# Side-chain replacements in a minibinder against an IPExxxVDY family protein

The target is an IPExxxVDY family protein from Avrilella dinanensis.

Target sequence: MEGQKAKNIIKLNLADSYSDEKTLLAIQSNLEDYRLAFFINTNLHLQLCKEKKDISLNNKQIESRFGHYLYEDEDNYLTWRLIDNHSTSSEKKAETTSTNDLFSQMEENIELTSFLIPELKRFDYLLVIEETDDFFDTENLITHIENIPQVSAVYLADWENLKQEHIERLYF

Starting binder sequence: LTEEEQKERLKEAFHEAMPEYLKLYPESLRRVRKAKGEEEKEKIREEFEKRLKKLFAKYFDPEIPGYDTIYKEMLNALQ

The two are predicted to dock like this:
Amino acid sequence: MEGQKAKNIIKLNLADSYSDEKTLLAIQSNLEDYRLAFFINTNLHLQLCKEKKDISLNNKQIESRFGHYLYEDEDNYLTWRLIDNHSTSSEKKAETTSTNDLFSQMEENIELTSFLIPELKRFDYLLVIEETDDFFDTENLITHIENIPQVSAVYLADWENLKQEHIERLYF
Amino acid sequence: LTEEEQKERLKEAFHEAMPEYLKLYPESLRRVRKAKGEEEKEKIREEFEKRLKKLFAKYFDPEIPGYDTIYKEMLNALQ
Repeated sequence: MEGQKAKNIIKLNLADSYSDEKTLLAIQSNLEDYRLAFFINTNLHLQLCKEKKDISLNNKQIESRFGHYLYEDEDNYLTWRLIDNHSTSSEKKAETTSTNDLFSQMEENIELTSFLIPELKRFDYLLVIEETDDFFDTENLITHIENIPQVSAVYLADWENLKQEHIERLYF
Repeated sequence: LTEEEQKERLKEAFHEAMPEYLKLYPESLRRVRKAKGEEEKEKIREEFEKRLKKLFAKYFDPEIPGYDTIYKEMLNALQ
């Protein structure tokens, strides 16, 4: 039984550092986000709940938002996040010009904010588990998620294949 | 309501209901797993469905398409 309470008190007291103890899965699925979260909750015995505040990507012309579900398992000292990888809404910011150069900049800015993690754009969702250790049974987790109807693929992402800028979007 | 507006209302109801469902479902699942026979398990499932119907009456509009599908999914999660 993985996720036993409090693996090490020293780990809980460490200064905030980037990604050493995080697991990232990418999930391809046609399920709507709330349905995927429901099936993950019931198959894995989690309590993912929708956060009121979405994750935002901003540039000068576009704000894009990504849904975010959170479960803090205090008994096992794990934090679970289910996150949309494709923008759920985008709002254009006010602008005062209409040149071809400005129009081309707007298209580029939309594309840059359409995916939270562009290297994983083939996947609809990201599942982030914070505070995982070497004994976390990732293979079992993948198997349970793959058994959810309408989940077509689950990929264990390699942090080394992601740009640092993109990794930082997953630090809450 | 348009089809998109109906979907959004269903999603909002689901999100509002989920904290209460997540108290109900794990409690019921633990009771089923500890039960000492099929008669006791069936009683627990009947109690779960009664509470689930109350939860649905509180948060969901039965006129919105998708209601029955979500109800079945939440009911059938208890095994």

All structures and effects on binding described here are computed, and none has been tested by experiment.

## Binder helices 1 and 3 against target residues 33 to 47

K11I appears severely detrimental to predicted binding relative to the parent sequence (the best design so far, here the starting binder). Lys11, in binder helix 1, forms a salt bridge with target Asp33 and rests against target Tyr34. Isoleucine cannot pair with a carboxylate, which may explain why the variant has no reliably modeled position on the target. It is discarded.

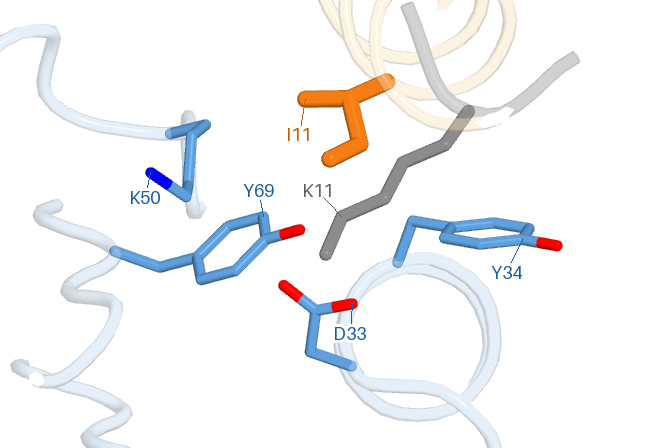
K11I is shown with target Asp33, Tyr34, Lys50 and Tyr69, with the old side chain gray, the new one orange and target residues blue. These views use one predicted model apiece and draw its polar contacts as dashes; the text goes by what most predictions agree on, which may be fewer bonds.

A variant combining Y25R and M74F has a far lower predicted affinity than the parent sequence. Tyr25 in binder helix 1 lies against target Thr42, and Met74 in helix 3 against target Phe38. One replacement exchanges a ring for a charged chain, and the other a flexible chain for a rigid ring. The resulting complex is too uncertain to interpret, and neither replacement can be singled out. Both are dropped.

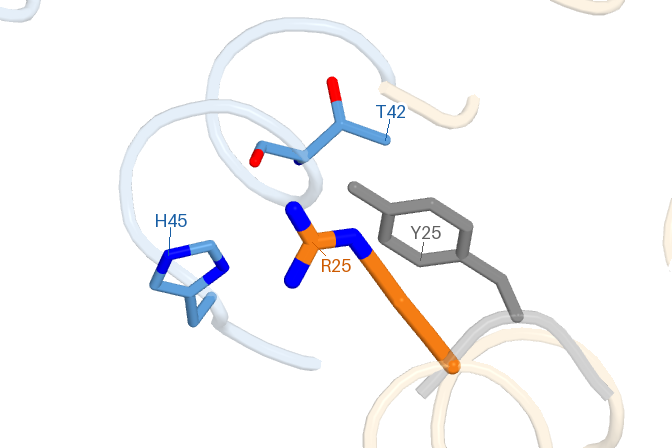
Y25R is shown near target Thr42 and His45, with the variant superimposed on the parent's pose.

Once P26Y and E73D are introduced, the modeled interaction strengthens greatly. Pro26 in binder helix 1 only grazes target Gln47, whereas Tyr26 lies along the loop residues His45, Leu46 and Gln47 and hydrogen bonds to the target backbone at Asn41 and Leu46. In helix 3, the shorter Asp73 retains the glutamate's salt bridge with target Arg35 and its contact with Phe39, and also meets Phe38. Binder His15 loses contact with target Tyr34.

Tyrosine plausibly suits the loop because it offers both a flat surface and a hydroxyl, but the two contributions cannot be separated. This variant becomes the parent sequence.

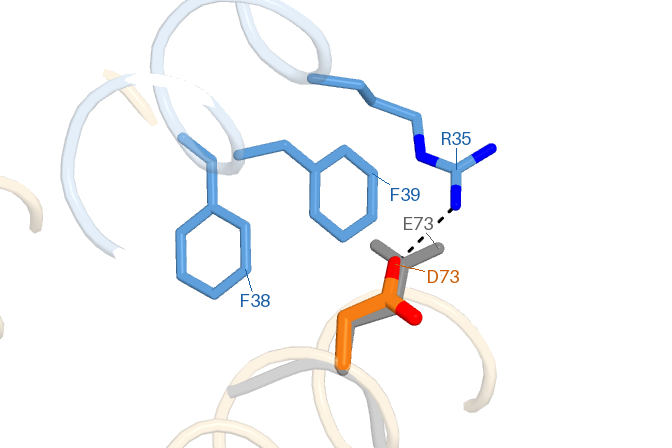
E73D is shown with target Arg35, Phe38 and Phe39.

## Binder residues facing target Tyr34 and Phe38

I70A pushes predicted binding upward. In the parent sequence, Ile70 of binder helix 3 makes only marginal contact with target Tyr34, and Ala70 has no persistent contact with the target. The contacts do not explain the gain, although alanine's strong preference for helices could contribute. The replacement is carried forward.

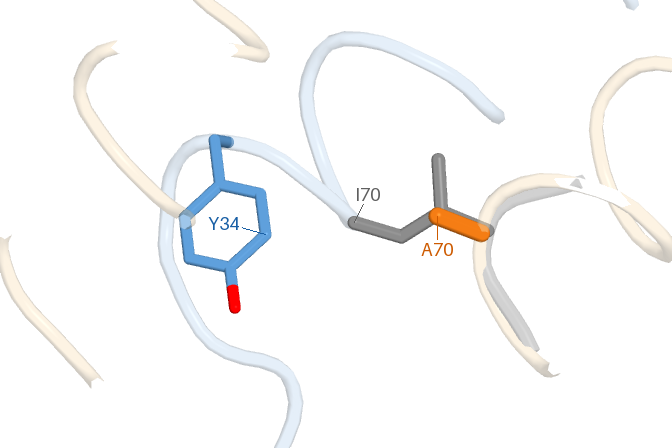
I70A is shown with target Tyr34.

For the L10I variant, the interface is predicted to bind about as well as before. Leucine and isoleucine at this position in binder helix 1 both just brush target Tyr34, so moving the side-chain branch seems to matter little. Leu10 is retained.

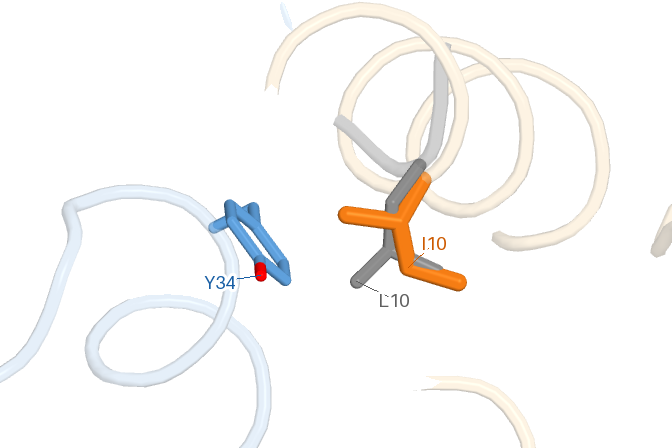
L10I is shown with target Tyr34.

M74G appears inconsequential for predicted binding. Removing the methionine side chain from binder helix 3 leaves only a faint contact with target Phe38, and binder Phe14 also loses contact with that ring. Other binder residues, including Met18, Tyr21 and Asp73, lie around Phe38 and may make the loss tolerable. The parent sequence keeps Met74.

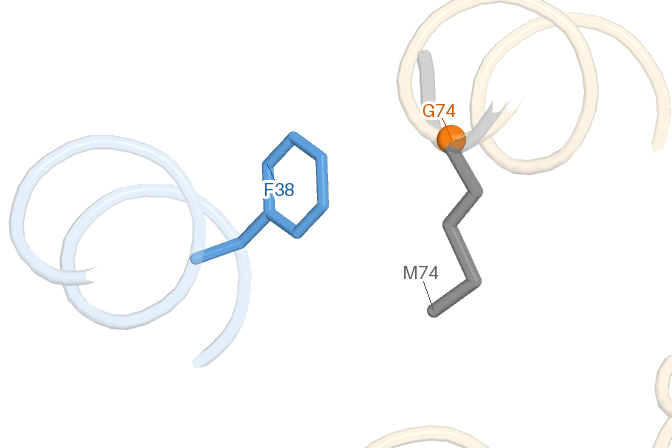
M74G is shown with target Phe38.

## Binder helix 1 near target Asp33 and Tyr69

The K11Q variant's computed affinity for the target is lower than that of the parent sequence. Binder Gln11 still rests against target Tyr34 but, being neutral, forms no salt bridge with Asp33. Elsewhere, binder Leu10 gains contact with Tyr34 and Phe14 loses contact with Phe38. Together with K11I, this suggests that position 11 needs its positive charge, and that a long polar chain is not enough. Lys11 stays.

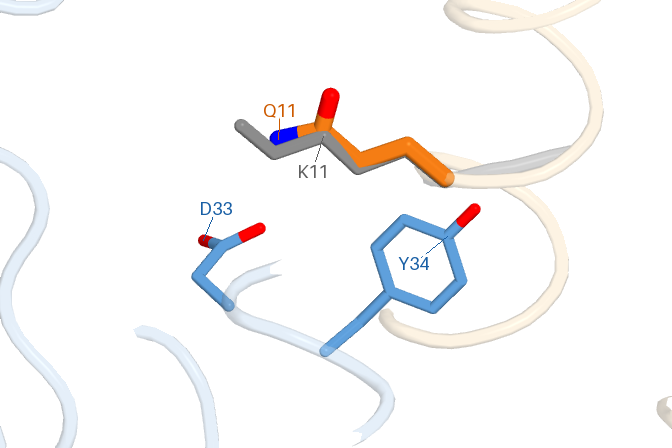
K11Q is shown with target Asp33 and Tyr34.

With H15D in place, the modeled interaction strengthens. Like the histidine, Asp15 in binder helix 1 contacts target Lys50 and Tyr69 and hydrogen bonds to Tyr69. Binder Lys11 now also hydrogen bonds to Tyr69, and Leu10 settles against target Tyr34. A negative charge may suit the neighborhood of Lys50, although no salt bridge is seen, and the smaller side chain may give Lys11 room to reach Tyr69. This variant becomes the parent sequence.

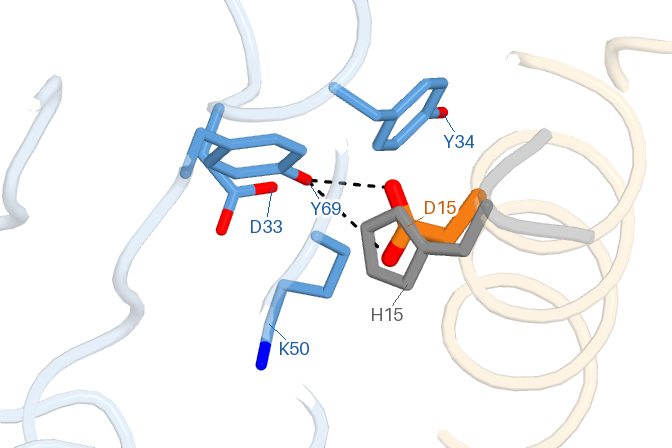
H15D is shown with target Asp33, Tyr34, Lys50 and Tyr69.

## Binder positions along target residues 34 to 47

L22F leaves predicted binding essentially where it was. Leu22 in binder helix 1 lies against target Asn41 and Gln47, while the larger Phe22 meets Phe38, Asn41 and Thr42. Binder Met18 shifts from target Phe38 to Tyr34, and Tyr26 gains contact with Leu46, but Asp73 loses Phe38 and Ala77 loses Thr42. The ring seems to redistribute the packing without net benefit, and it is not adopted.

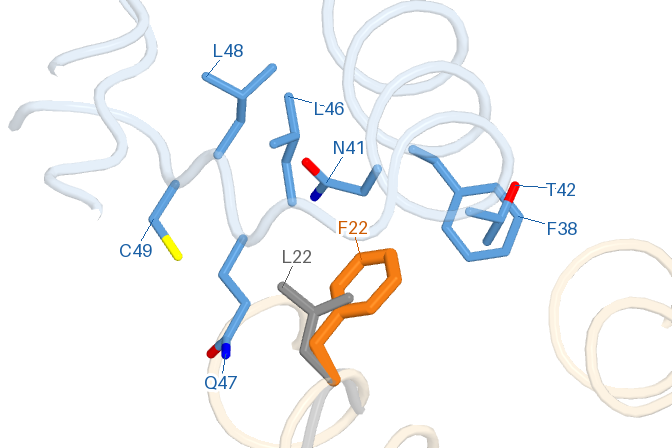
L22F is shown with target Phe38, Asn41, Thr42 and residues Leu46 to Cys49.

When L10I is made in the parent sequence that carries Asp15, the interface is again predicted to bind no differently. Binder Leu10 now sits properly against target Tyr34, and isoleucine reduces this to a glancing contact, while binder Ala77 gains contact with target Phe38. Close packing at position 10 therefore seems dispensable. Leucine remains.

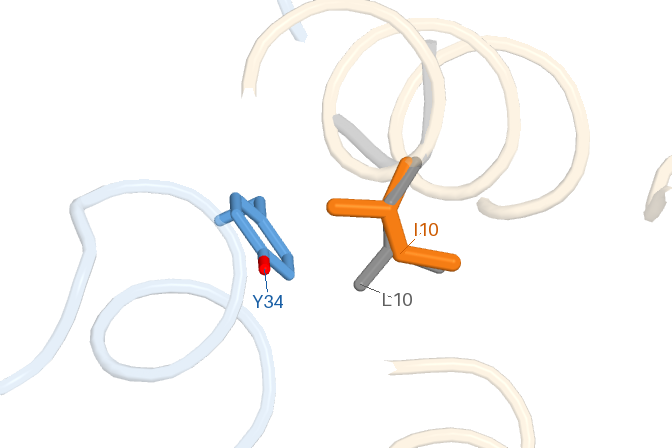
L10I is shown with target Tyr34 in the Asp15 background.

F14W appears to have little effect on predicted binding. Phe14 in binder helix 1 contacts the target rings Tyr34 and Phe38. Tryptophan preserves these contacts and extends to target Arg35, so the site evidently has room for a larger ring without rewarding it. The variant is set aside.

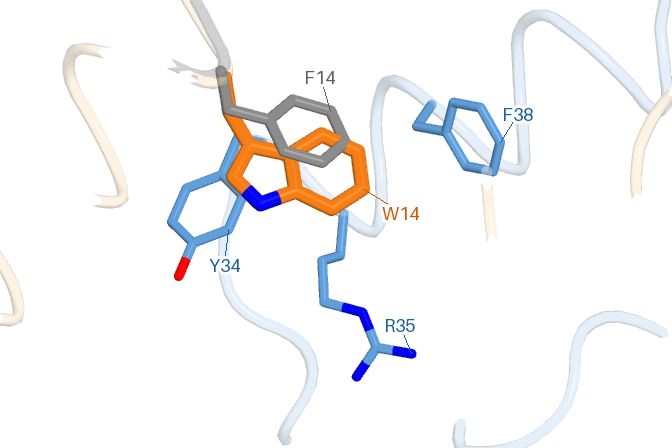
F14W is shown with target Tyr34, Arg35 and Phe38.

The variant carrying L10I and F14H has about the same computed affinity as the parent sequence. Binder Ile10 again has a looser contact with target Tyr34 than leucine does. His14, though smaller and more polar than phenylalanine, still lies against target Tyr34 and Phe38, perhaps because it too presents a flat ring. Neither replacement is kept.

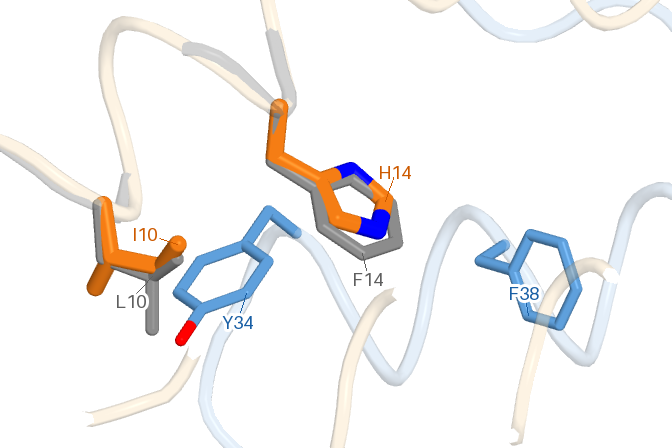
F14H and L10I are shown with target Tyr34 and Phe38.

## Binder residues near target Asn41, Thr42 and Gln47

After L22I and A77S are introduced, the modeled interaction persists largely unaltered. Binder Ile22 keeps the leucine's contact with target Gln47 but not that with Asn41. In binder helix 3, Ala77 sits against target Thr42, whereas the more polar Ser77 only skims Thr42 and Phe38. The looser packing is tolerated in this combination, and the parent sequence stands.

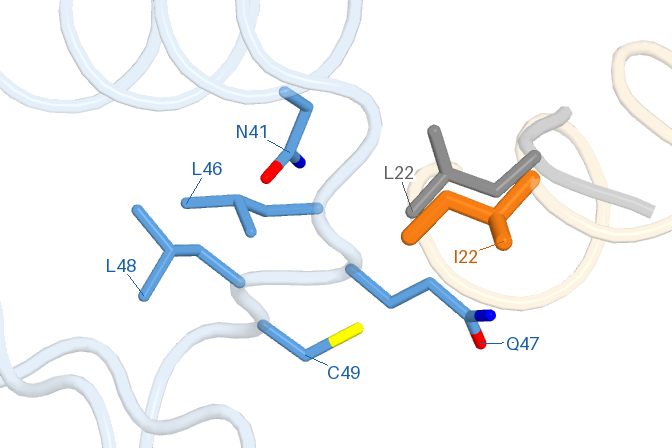
L22I is shown with target Asn41 and residues Leu46 to Cys49.

L22M moves predicted binding in neither direction to any clear extent. The unbranched Met22 retains contact with target Asn41 and gives up Gln47, the reverse of isoleucine, and binder Ala77 loses contact with target Thr42. Position 22 seems to accept nonpolar side chains of quite different shapes, so Leu22 is retained.

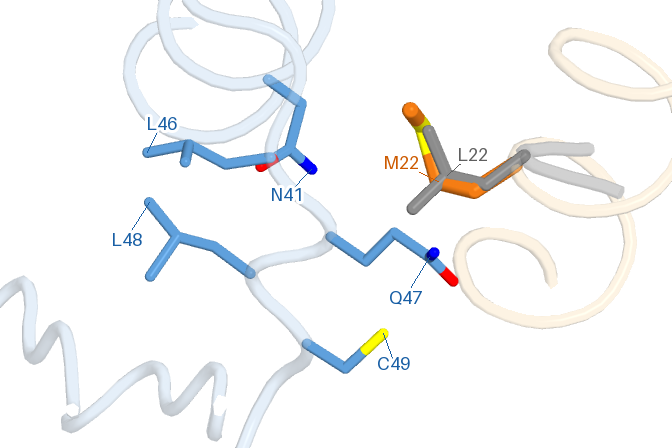
L22M is shown with target Asn41 and residues Leu46 to Cys49.

## Binder helix 1 from position 11 to position 21

For the K11P variant, the interface is predicted to bind worse. Binder Pro11 maintains contact with target Tyr34 but loses the lysine's salt bridge with Asp33 and hydrogen bond to Tyr69. Farther along, binder Tyr26 loses contact with target Gln47. Proline may also distort the helix, but loss of the positive charge is the feature shared by every replacement at this position. The variant is discarded.

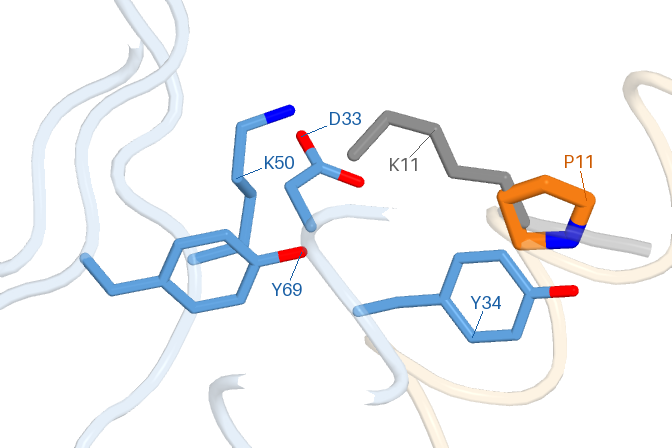
K11P is shown with target Asp33, Tyr34, Lys50 and Tyr69.

F14H on its own appears neutral for predicted binding. Binder His14 contacts target Tyr34 and Phe38 just as phenylalanine does, consistent with its behavior alongside L10I. Aromatic rings of differing size and polarity thus seem interchangeable here, and Phe14 stays.

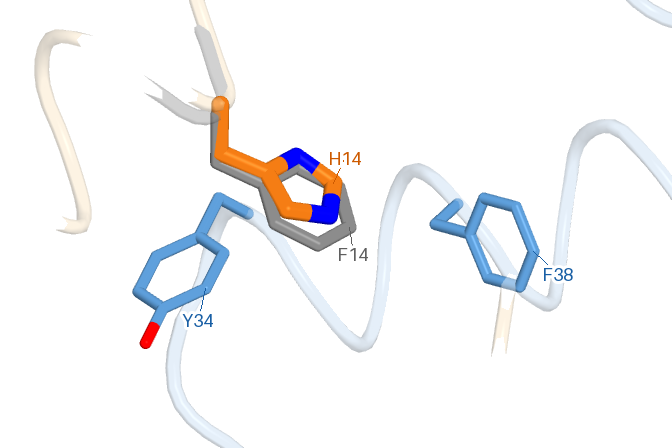
F14H is shown with target Tyr34 and Phe38.

Combining M18V with P19W gives a variant whose computed affinity is far below that of the parent sequence. In binder helix 1, Met18 lies against target Phe38 and Pro19 against target Cys49. The variant cannot be placed on the target with any certainty. Valine may be too short to reach Phe38, or tryptophan too bulky beside the Cys49 loop, but neither replacement is tested alone. Both are dropped.

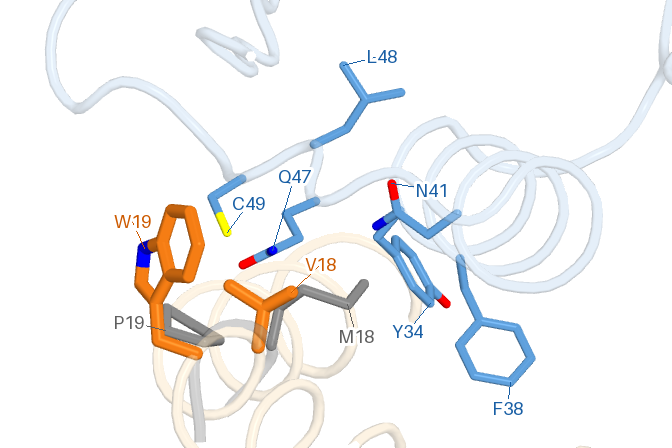
M18V and P19W are shown near target Tyr34, Phe38, Asn41 and residues Gln47 to Cys49, with the variant superimposed on the parent's pose.

Once Y21N is introduced, the modeled interaction stays much the same. Tyr21 in binder helix 1 rests against target Phe38, which the shorter asparagine scarcely reaches. Binder Leu22 and Ala77 gain contact with Phe38, and Met18 with target Ala37, while Tyr26 loses Gln47 and Ala77 loses Thr42. This repacking may compensate for the missing ring. The replacement is not adopted.

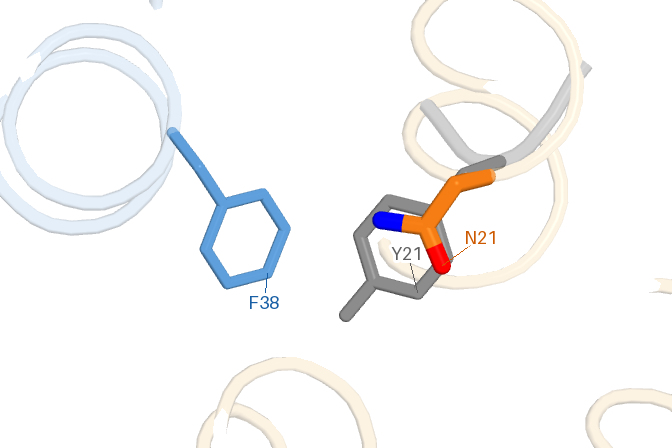
Y21N is shown with target Phe38.

## The resulting interface

The best design overall carries H15D, P26Y, I70A and E73D. It is predicted to bind far better than the starting binder, and its interface is modeled with confidence.

Final binder sequence: LTEEEQKERLKEAFDEAMPEYLKLYYESLRRVRKAKGEEEKEKIREEFEKRLKKLFAKYFDPEIPGYDTAYKDMLNALQ

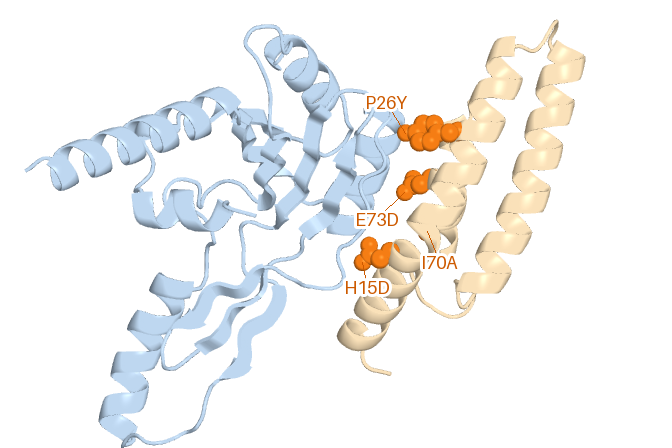
The final complex is shown with the target pale blue, the binder pale orange and the side chains that differ from the start as orange spheres.

The predictions favor a binder that covers the target helix bearing Tyr34, Phe38 and Thr42 and places polar partners around it. The clearest preference is for lysine at binder position 11, paired with target Asp33 and hydrogen bonded to Tyr69. Aspartate is favored over histidine at position 15, beside target Lys50 and Tyr69. Tyrosine at position 26, which reaches the backbone of target Asn41 and Leu46, is favored in combination with aspartate at position 73, which pairs with target Arg35. At position 70, alanine is preferred to isoleucine.

The surrounding packing is more permissive in the models. Position 14 accepts each aromatic ring tried against target Tyr34 and Phe38, and position 22 accepts each nonpolar side chain tried near Asn41. Positions 21 and 74 individually tolerate much smaller residues, and added bulk at 14 or 22 brings no predicted gain. The predictions argue against uncharged residues at position 11 and against the combinations Y25R with M74F and M18V with P19W, so Met18, Pro19 and Tyr25 are best retained until they are examined separately.